Mutating a nanobody against a DUF35 domain-containing protein

The site on this DUF35 domain-containing protein from Pseudomonadota is made mostly of strands, with aromatic and aliphatic side chains lying beside charged groups and exposed backbone. A binder has to displace water from that mixed surface without leaving polar groups unpartnered.

Target sequence: MNDSPMVYTQISPATDWFFRHDNPSPNGPPIVYPVAVWAVVEGKRVIGLIAADLPLERGATQALHQVPPVPGIYLHISQLTEQEQASAKSR

Starting nanobody (VHH): EVQLLESGGGEVQPGGSLRLSCAASGFTFSSSIMSWYRQAPGKQREWVSIIWSGGFTYYAESVKGRFTISRDNAKNTLYLQMSSLRAEDTAVYYCARDSGETGWFNDESSVDYWGQGTLVTVKP

Here is the predicted structure of the unmutated complex.
Amino acid sequence: MNDSPMVYTQISPATDWFFRHDNPSPNGPPIVYPVAVWAVVEGKRVIGLIAADLPLERGATQALHQVPPVPGIYLHISQLTEQEQASAKSR
Amino acid sequence: EVQLLESGGGEVQPGGSLRLSCAASGFTFSSSIMSWYRQAPGKQREWVSIIWSGGFTYYAESVKGRFTISRDNAKNTLYLQMSSLRAEDTAVYYCARDSGETGWFNDESSVDYWGQGTLVTVKP
């Protein structure tokens, strides 16, 4: 590995946690992502990581990404509506 | 309606121990992310420790190995067990509910509710 732009020093499961932000489309529903893990970045701060698919030409492996860098909030499953829970499952 | 009330502060000798408590009400404590912060005289408030609902914990380097954060979900109470206390641990300690606004934790901007604080004085 010739490049190490991000170092996660600790990872912990984020079961039942989600990140919600406004839809960029004016009339779209809120966007909700399941958080896969809580991650510590180089002994500094903690952020949620979400799972995402990579394009097949790049190895076709699911990768973890930081939650989108937009105004949003972390919510426990008990704070989501049933519609929001269903939306998160489809991601 | 969210309320956080710290207690357990006081004076202690170097090398001593204290246990801080934070009684929480007005929200579902068992599904919350909770943290401790402290503010020494003349300094900015700094993050000390954080605990998730599932029990994952993380500590500032300055307190790692000496402080233990814990929670009792049945009593809606957050704890900070402090040991091997030093003069530089003298501060007002704040209980905080952490929402992770903008996606990040371990910074004042991630906190949506603060307690009023409890003073810990470690004698020189």

Structures and outcomes here are computed rather than measured, with each mutation's effect inferred from the predicted interface. Numbering is sequential along each chain, not by an antibody scheme. All mutations are in the binder, and each variant is built on and compared with the reference, meaning the best design so far.

1. F56Y adds a hydroxyl to a CDR2 ring that rests on target Ser12 and Trp38. Given F56Y, the binder will likely bind the target worse. The variant cannot be placed reliably, so its contacts offer no explanation, and the starting design remains the reference.

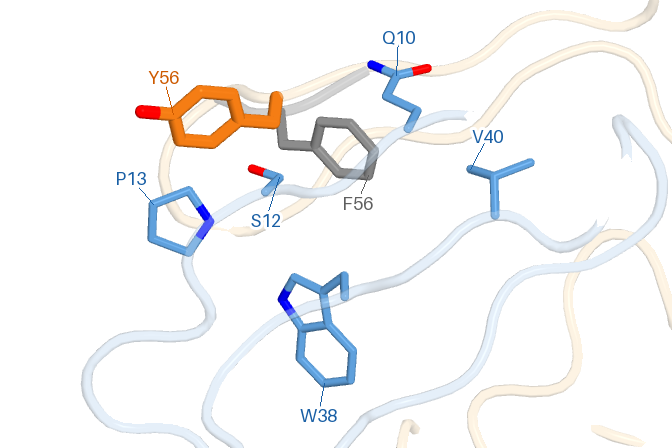
F56Y is laid onto the earlier pose near target Ser12 and Trp38, with the old side chain gray, the new one orange and target residues blue. Only one of the repeated predictions is pictured each time, with dashes for its possible hydrogen bonds; a bond that most other predictions lack is treated as absent in the text.

2. S31K/W104L/F105L changes CDR1 Ser31, which touches target His76, and two CDR3 aromatics. Trp104 lies against target Val41, Arg45, Val46, Ile47 and Gln66, while Phe105 meets target Trp38, Val46 and Tyr74 and pairs its backbone with Val46. With these mutations, the predicted association seems to deteriorate. No dependable pose emerges. Leucines may be too small to replace the rings, but the three effects cannot be separated.

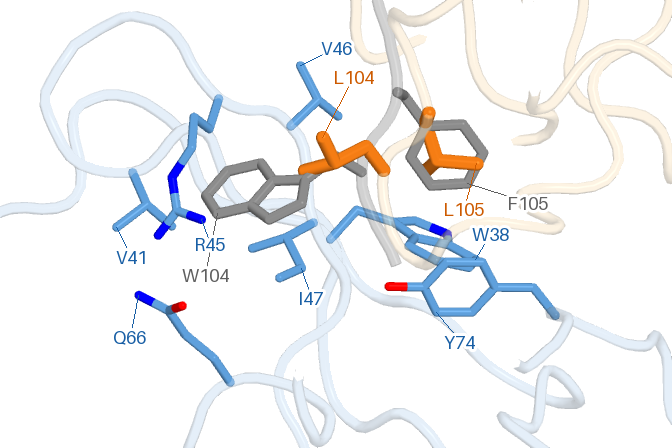
F105L and W104L are shown with target Trp38, Val41, Arg45, Val46, Ile47 and Tyr74.

3. S99Y/F105V/N106E replaces Phe105 along with two other CDR3 residues: Ser99, which grazes target Ile73 and Tyr74, and Asn106, which leans on target Arg45. According to the prediction, this variant binds worse than the reference. Its placement is uncertain, so loss of the Phe105 ring is only one possible cause.

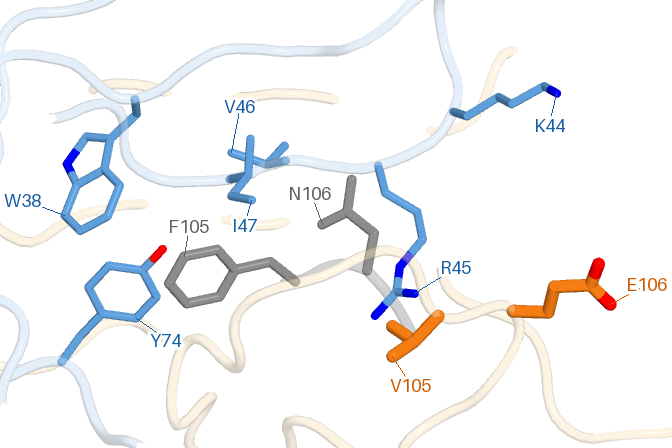
F105V and N106E are overlaid on the earlier pose beside target Trp38, Arg45, Val46 and Tyr74.

4. W52Y/F56Y repeats the first mutation and shrinks CDR2 Trp52, which contacts target Trp38 and Val46. Introducing the pair is expected to lower binding. There is no trustworthy geometry to inspect, and because F56Y is unfavorable alone, the effect of W52Y stays unknown.

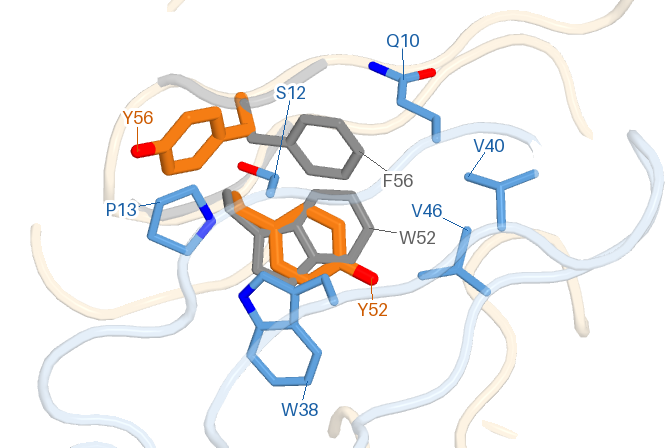
F56Y and W52Y are superimposed on the earlier pose near target Ser12, Trp38 and Val46.

5. T102G removes a CDR3 side chain that only brushes target Val70 and Gly72. If the binder is given T102G, it is predicted to bind better. Gly102 forms a backbone hydrogen bond with target Gly72, binder Gly100 forms one with target Tyr74, and binder Glu101 settles against target Ile73. Glycine probably lets the loop bend into a shape that matches the target's backbone. This variant becomes the reference.

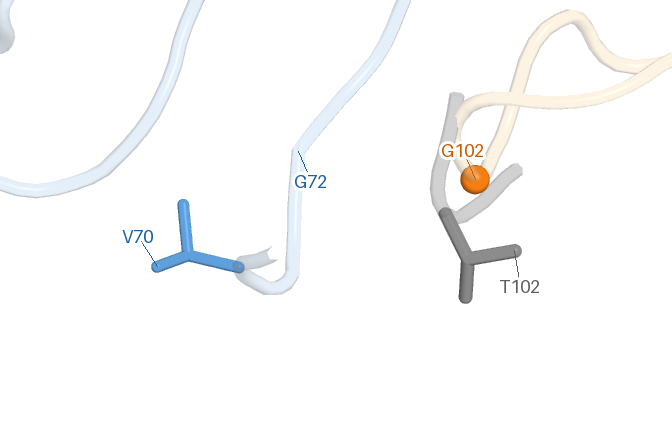
T102G is shown next to target Val70 and Gly72.

6. F56T/Y58F/S99R changes Phe56, still on target Ser12 and Trp38, and Ser99, at the edge of target Ile73. It also alters CDR2 Tyr58, which contacts target Val40 and Val46 and hydrogen bonds to the backbone of Gly43. With these mutations, the modelled association seems to improve. Phe58 keeps both valines and adds target Gln10, Ser12 and Trp38. Thr56 hydrogen bonds to target Ser12, and Arg99 takes over from binder Gly100 in pairing with the backbone of target Tyr74. Without its hydroxyl, ring 58 may seat more fully, although this variant alone cannot assign credit. All three mutations carry forward.

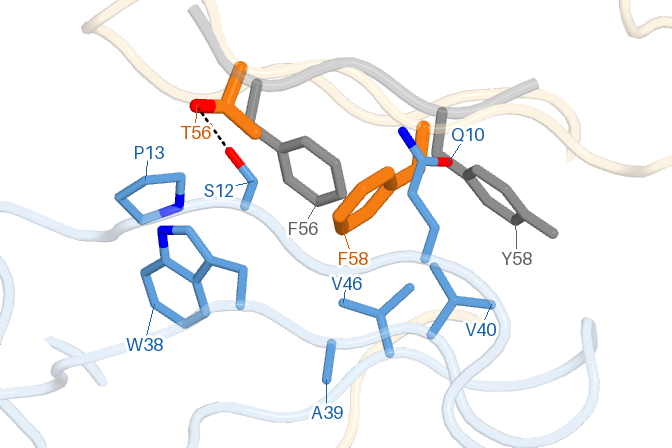
Y58F and F56T are shown against target Gln10, Ser12, Trp38, Val40 and Val46.

7. G103M/N106G adds one CDR3 side chain and removes another. Gly103 bonds through its backbone to target Tyr74, while Asn106 touches target Arg45 and Val46 and hydrogen bonds to the backbone of Lys44 and Val46. The prediction has this variant binding better than the reference. Met103 keeps the backbone bond and reaches target Ile47, Val67 and Pro69, whereas Gly106 hardly meets the target. In the binder framework, Trp47 gains target Val40 and Lys44, and Glu61 pairs with the backbone of target Gly43. The added nonpolar burial and framework contact plausibly outweigh the losses, which include the Thr56 hydrogen bond. This is the new reference.

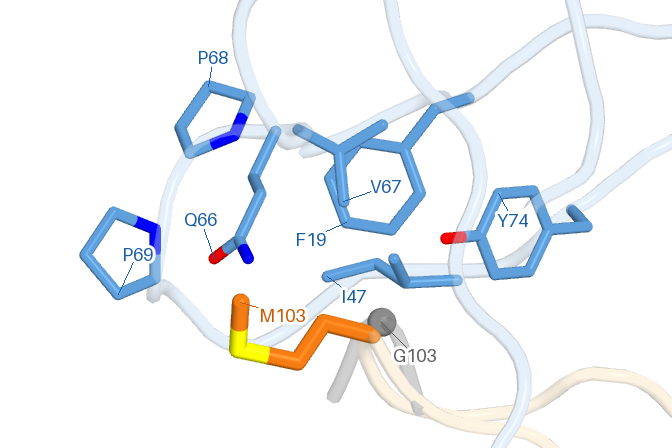
G103M is shown among target Ile47, Val67, Pro69 and Tyr74.

8. Y59I/G102R/F105I changes CDR2 Tyr59, whose backbone bonds to target Gln10, along with Gly102, paired with target Gly72, and Phe105, on target Trp38, Val46 and Tyr74. Introducing them is predicted to lower binding sharply. Ile59 and Ile105 keep the same partners, but Arg102 loses its backbone bond, as does binder Glu61. As with threonine earlier, a side chain at 102 seems to hinder backbone pairing, though Ile105 may also fit less well.

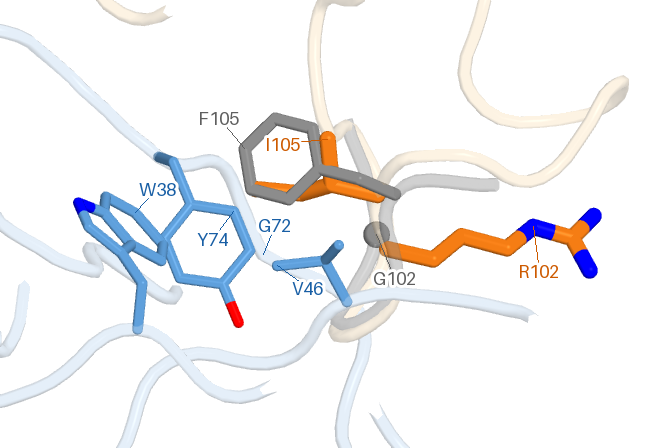
F105I and G102R appear with target Trp38, Val46, Gly72 and Tyr74.

9. R99F replaces an arginine that now only skims target Ile73 and Tyr74. Given R99F, the binder is expected to bind about as well as before. Phe99 rests on target Ile73 to no clear benefit, which suggests a peripheral position. The reference keeps Arg99.

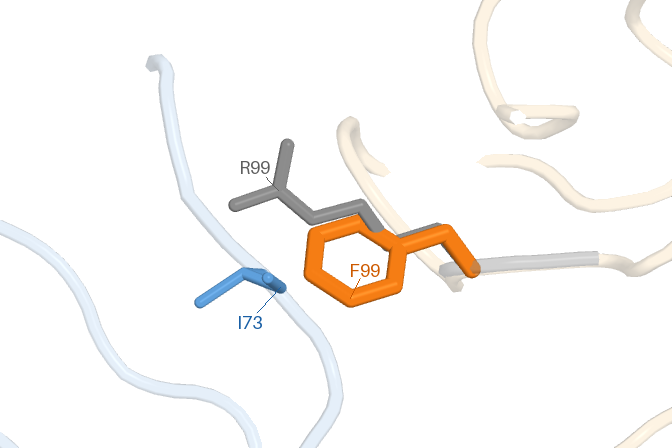
R99F is shown beside target Ile73.

10. D107R reverses the charge of a CDR3 aspartate that forms a salt bridge with target Arg45. With D107R, the computed association seems to deteriorate severely. Arg107 sits close to that same target arginine, so the likely cause is attraction turned into repulsion.

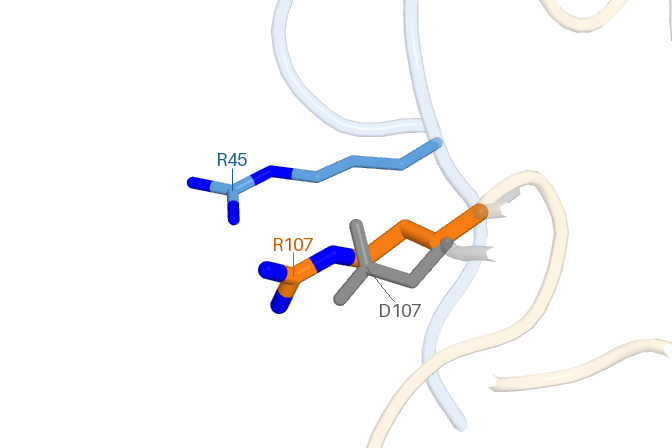
D107R is shown beside target Arg45.

11. G55W/F105P changes CDR2 Gly55, which has no consistent target contact, and Phe105, which holds target Val46 through both ring and backbone. According to the prediction, this variant binds far worse than the reference. Trp55 finds no steady partner, while Pro105 loses target Trp38 and the backbone bond to Val46. Proline has neither an amide hydrogen nor an aromatic ring, making it the likelier cause.

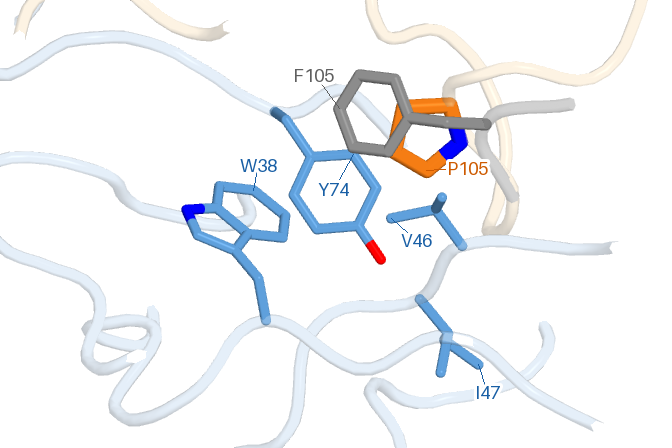
F105P appears with target Trp38, Val46, Ile47 and Tyr74.

12. F58L/G102I/W104I replaces Phe58, which spans target Gln10, Ile11, Ser12, Trp38, Val40 and Val46, and Gly102, the partner of target Gly72. It also removes Trp104 from target Val41, Arg45, Val46 and Ile47. Introducing these mutations is expected to lower binding greatly. Leu58 loses target Ile11, Ile102 loses the backbone bond, and Ile104 loses both target valines. The salt bridge from binder Asp107 also disappears. Any of these losses could contribute.

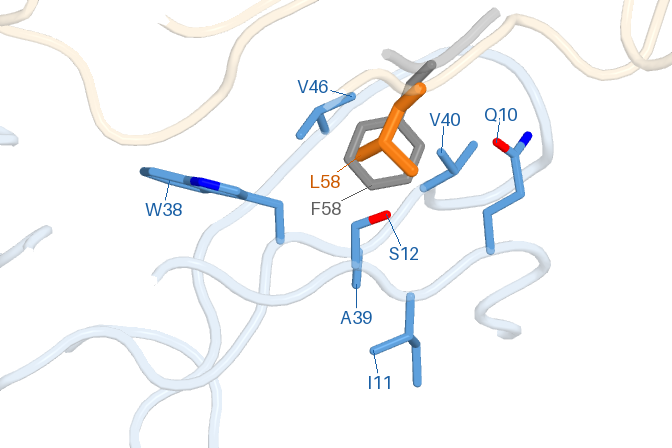
F58L is shown against target Gln10, Ile11, Ser12, Trp38, Val40 and Val46.

13. W52L/W104E replaces Trp52, now on target Trp17 and Trp38, and Trp104, which covers target Arg45 and its aliphatic neighbors. If the binder is given both, it is predicted to bind worse. Leu52 keeps its partners, and Glu104 forms a salt bridge with target Arg45 but gives up Val41 and Val46. The new charge pair apparently does not repay the nonpolar surface lost with the two indoles.

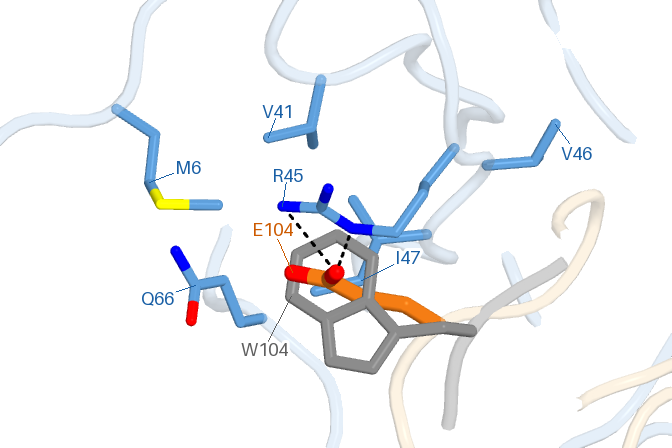
W104E appears with target Val41, Arg45, Val46 and Ile47.

14. F58Y returns the hydroxyl to the ring that lies across target Gln10 to Ser12, Trp38, Val40 and Val46. With this single mutation, the predicted association seems to deteriorate drastically. No reliable pose is found. Earlier designs accommodate Tyr58 with a narrower footprint, so the hydroxyl may be incompatible with the fuller seating of phenylalanine. This supports a role for Y58F in variant 6.

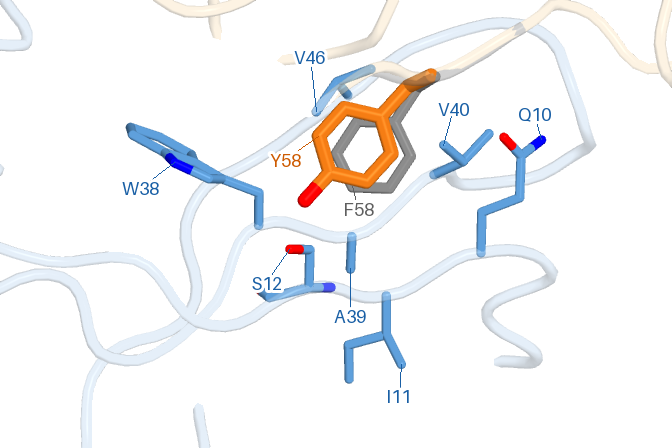
F58Y is laid onto the earlier pose near target Gln10, Ser12, Trp38 and Val40.

15. F58H/R99S/G100L changes the same ring, the lightly engaged Arg99, and CDR3 Gly100, which in this reference again pairs with the backbone of target Tyr74. The prediction has this variant binding far worse than the reference. Its position on the target is unresolved. A polar ring at 58 may suit the patch poorly, and Leu100 could also restrict the loop.

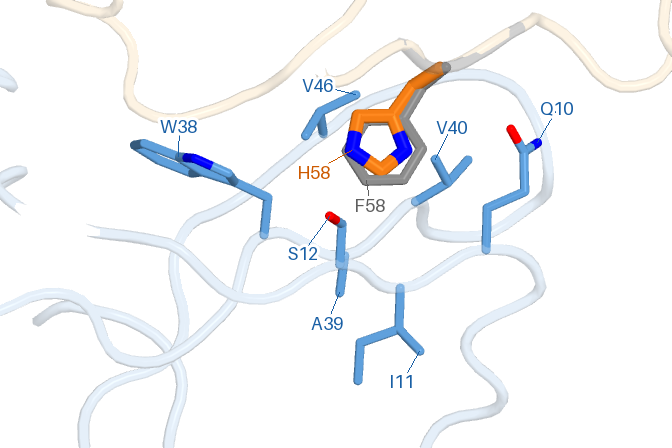
F58H is overlaid on the earlier pose near target Ile11, Trp38, Val40 and Val46.

16. G106W puts a large ring where glycine just grazes target Lys44. Introducing it is predicted to lower binding steeply. Trp106 lies against target Arg45, while binder Asp107 loses its salt bridge to that residue and binder Trp47 loses target Val40. The indole probably crowds out more useful interactions than it supplies.

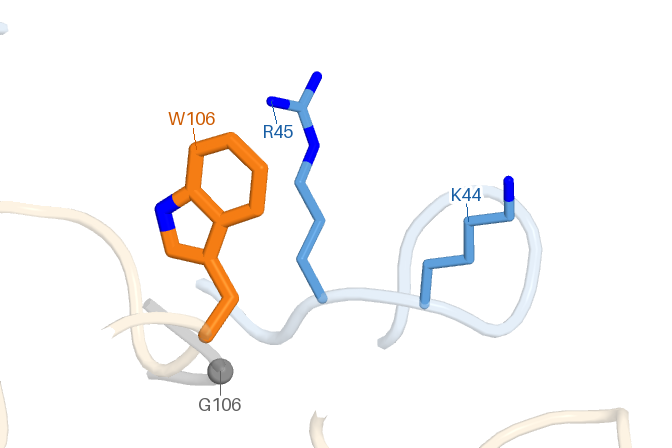
G106W is shown with target Lys44 and Arg45.

17. F58Y/R99D/F105L changes both phenylalanines that contact target Trp38 and Val46, plus Arg99 near target Ile73. Given these mutations, the binder is expected to bind far worse. It adopts a different pose, with Tyr58 hydrogen bonding to target Arg20 and Glu84, Leu105 on target Ile73, Leu75 and Gln79, and Asp99 without a steady partner. The move probably reflects loss of the original anchors, and F58Y is already very costly alone.

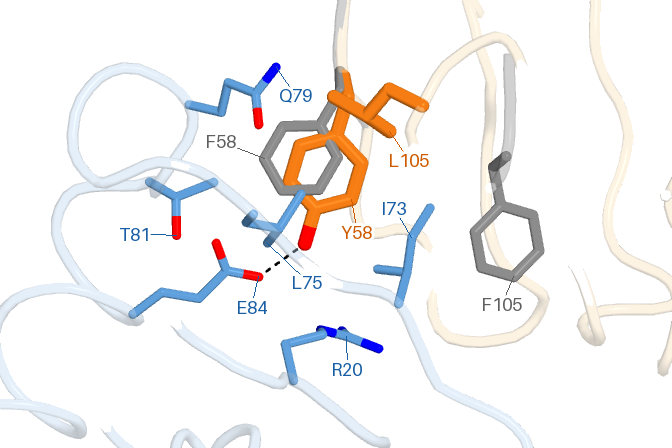
F58Y and F105L are shown with the old binder laid onto the new pose, near target Arg20, Ile73, Leu75, Gln79 and Glu84.

18. M103F/F105I changes Met103, on target Ile47, Val67 and Pro69, and Phe105, on target Trp38, Val46 and Tyr74. With this pair, the modelled association seems to deteriorate greatly. Both positions keep their partners and Phe103 adds target Phe19, so the contacts do not explain the result. F105I also occurs in variant 8, hinting that a branched side chain is a poor substitute for the flat ring, but it is never tested alone.

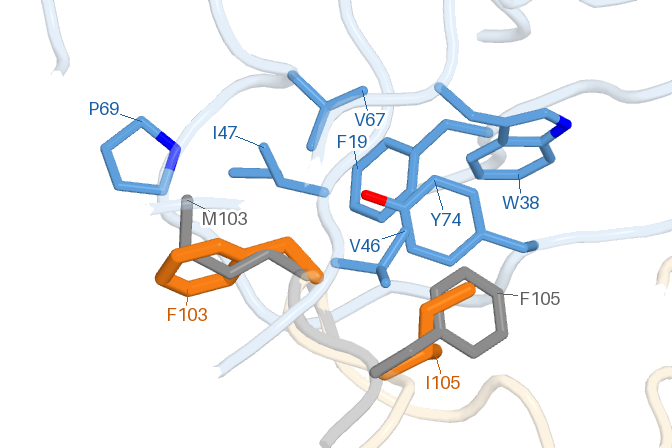
M103F and F105I appear with target Phe19, Trp38, Val46, Ile47, Pro69 and Tyr74.

The best design overall is variant 7, which carries F56T/Y58F/S99R/T102G/G103M/N106G. It is predicted to bind far better than the start, with moderate confidence in the modelled interface.

Final sequence: EVQLLESGGGEVQPGGSLRLSCAASGFTFSSSIMSWYRQAPGKQREWVSIIWSGGTTFYAESVKGRFTISRDNAKNTLYLQMSSLRAEDTAVYYCARDRGEGMWFGDESSVDYWGQGTLVTVKP

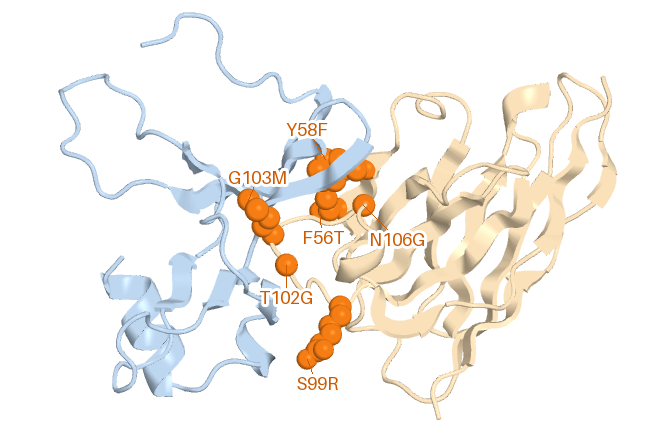
The whole final complex is shown with the target pale blue, the binder pale orange and side chains that differ from the start as orange spheres.

The predictions favor a binder that covers the target's Trp38 and Val46 region with aromatic side chains. The clearest case is binder Phe58, where even an added hydroxyl is very costly. Binder Trp52, Trp104 and Phe105 complete the cover, and every variant replacing one of them fares worse, though always alongside other mutations. Met103 extends the nonpolar contact toward target Ile47, Val67 and Pro69, while framework Trp47 and Glu61 engage the target from Val40 to Lys44.

Around that core, the predictions favor glycine at binder position 102 for backbone pairing with target Gly72, aspartate at 107 facing target Arg45, and little bulk at 106. Position 99 accepts arginine or phenylalanine about equally. The things to avoid are a polar ring at 58, a positive charge at 107, a large ring at 106 and, less certainly, nonaromatic replacements at 104 and 105.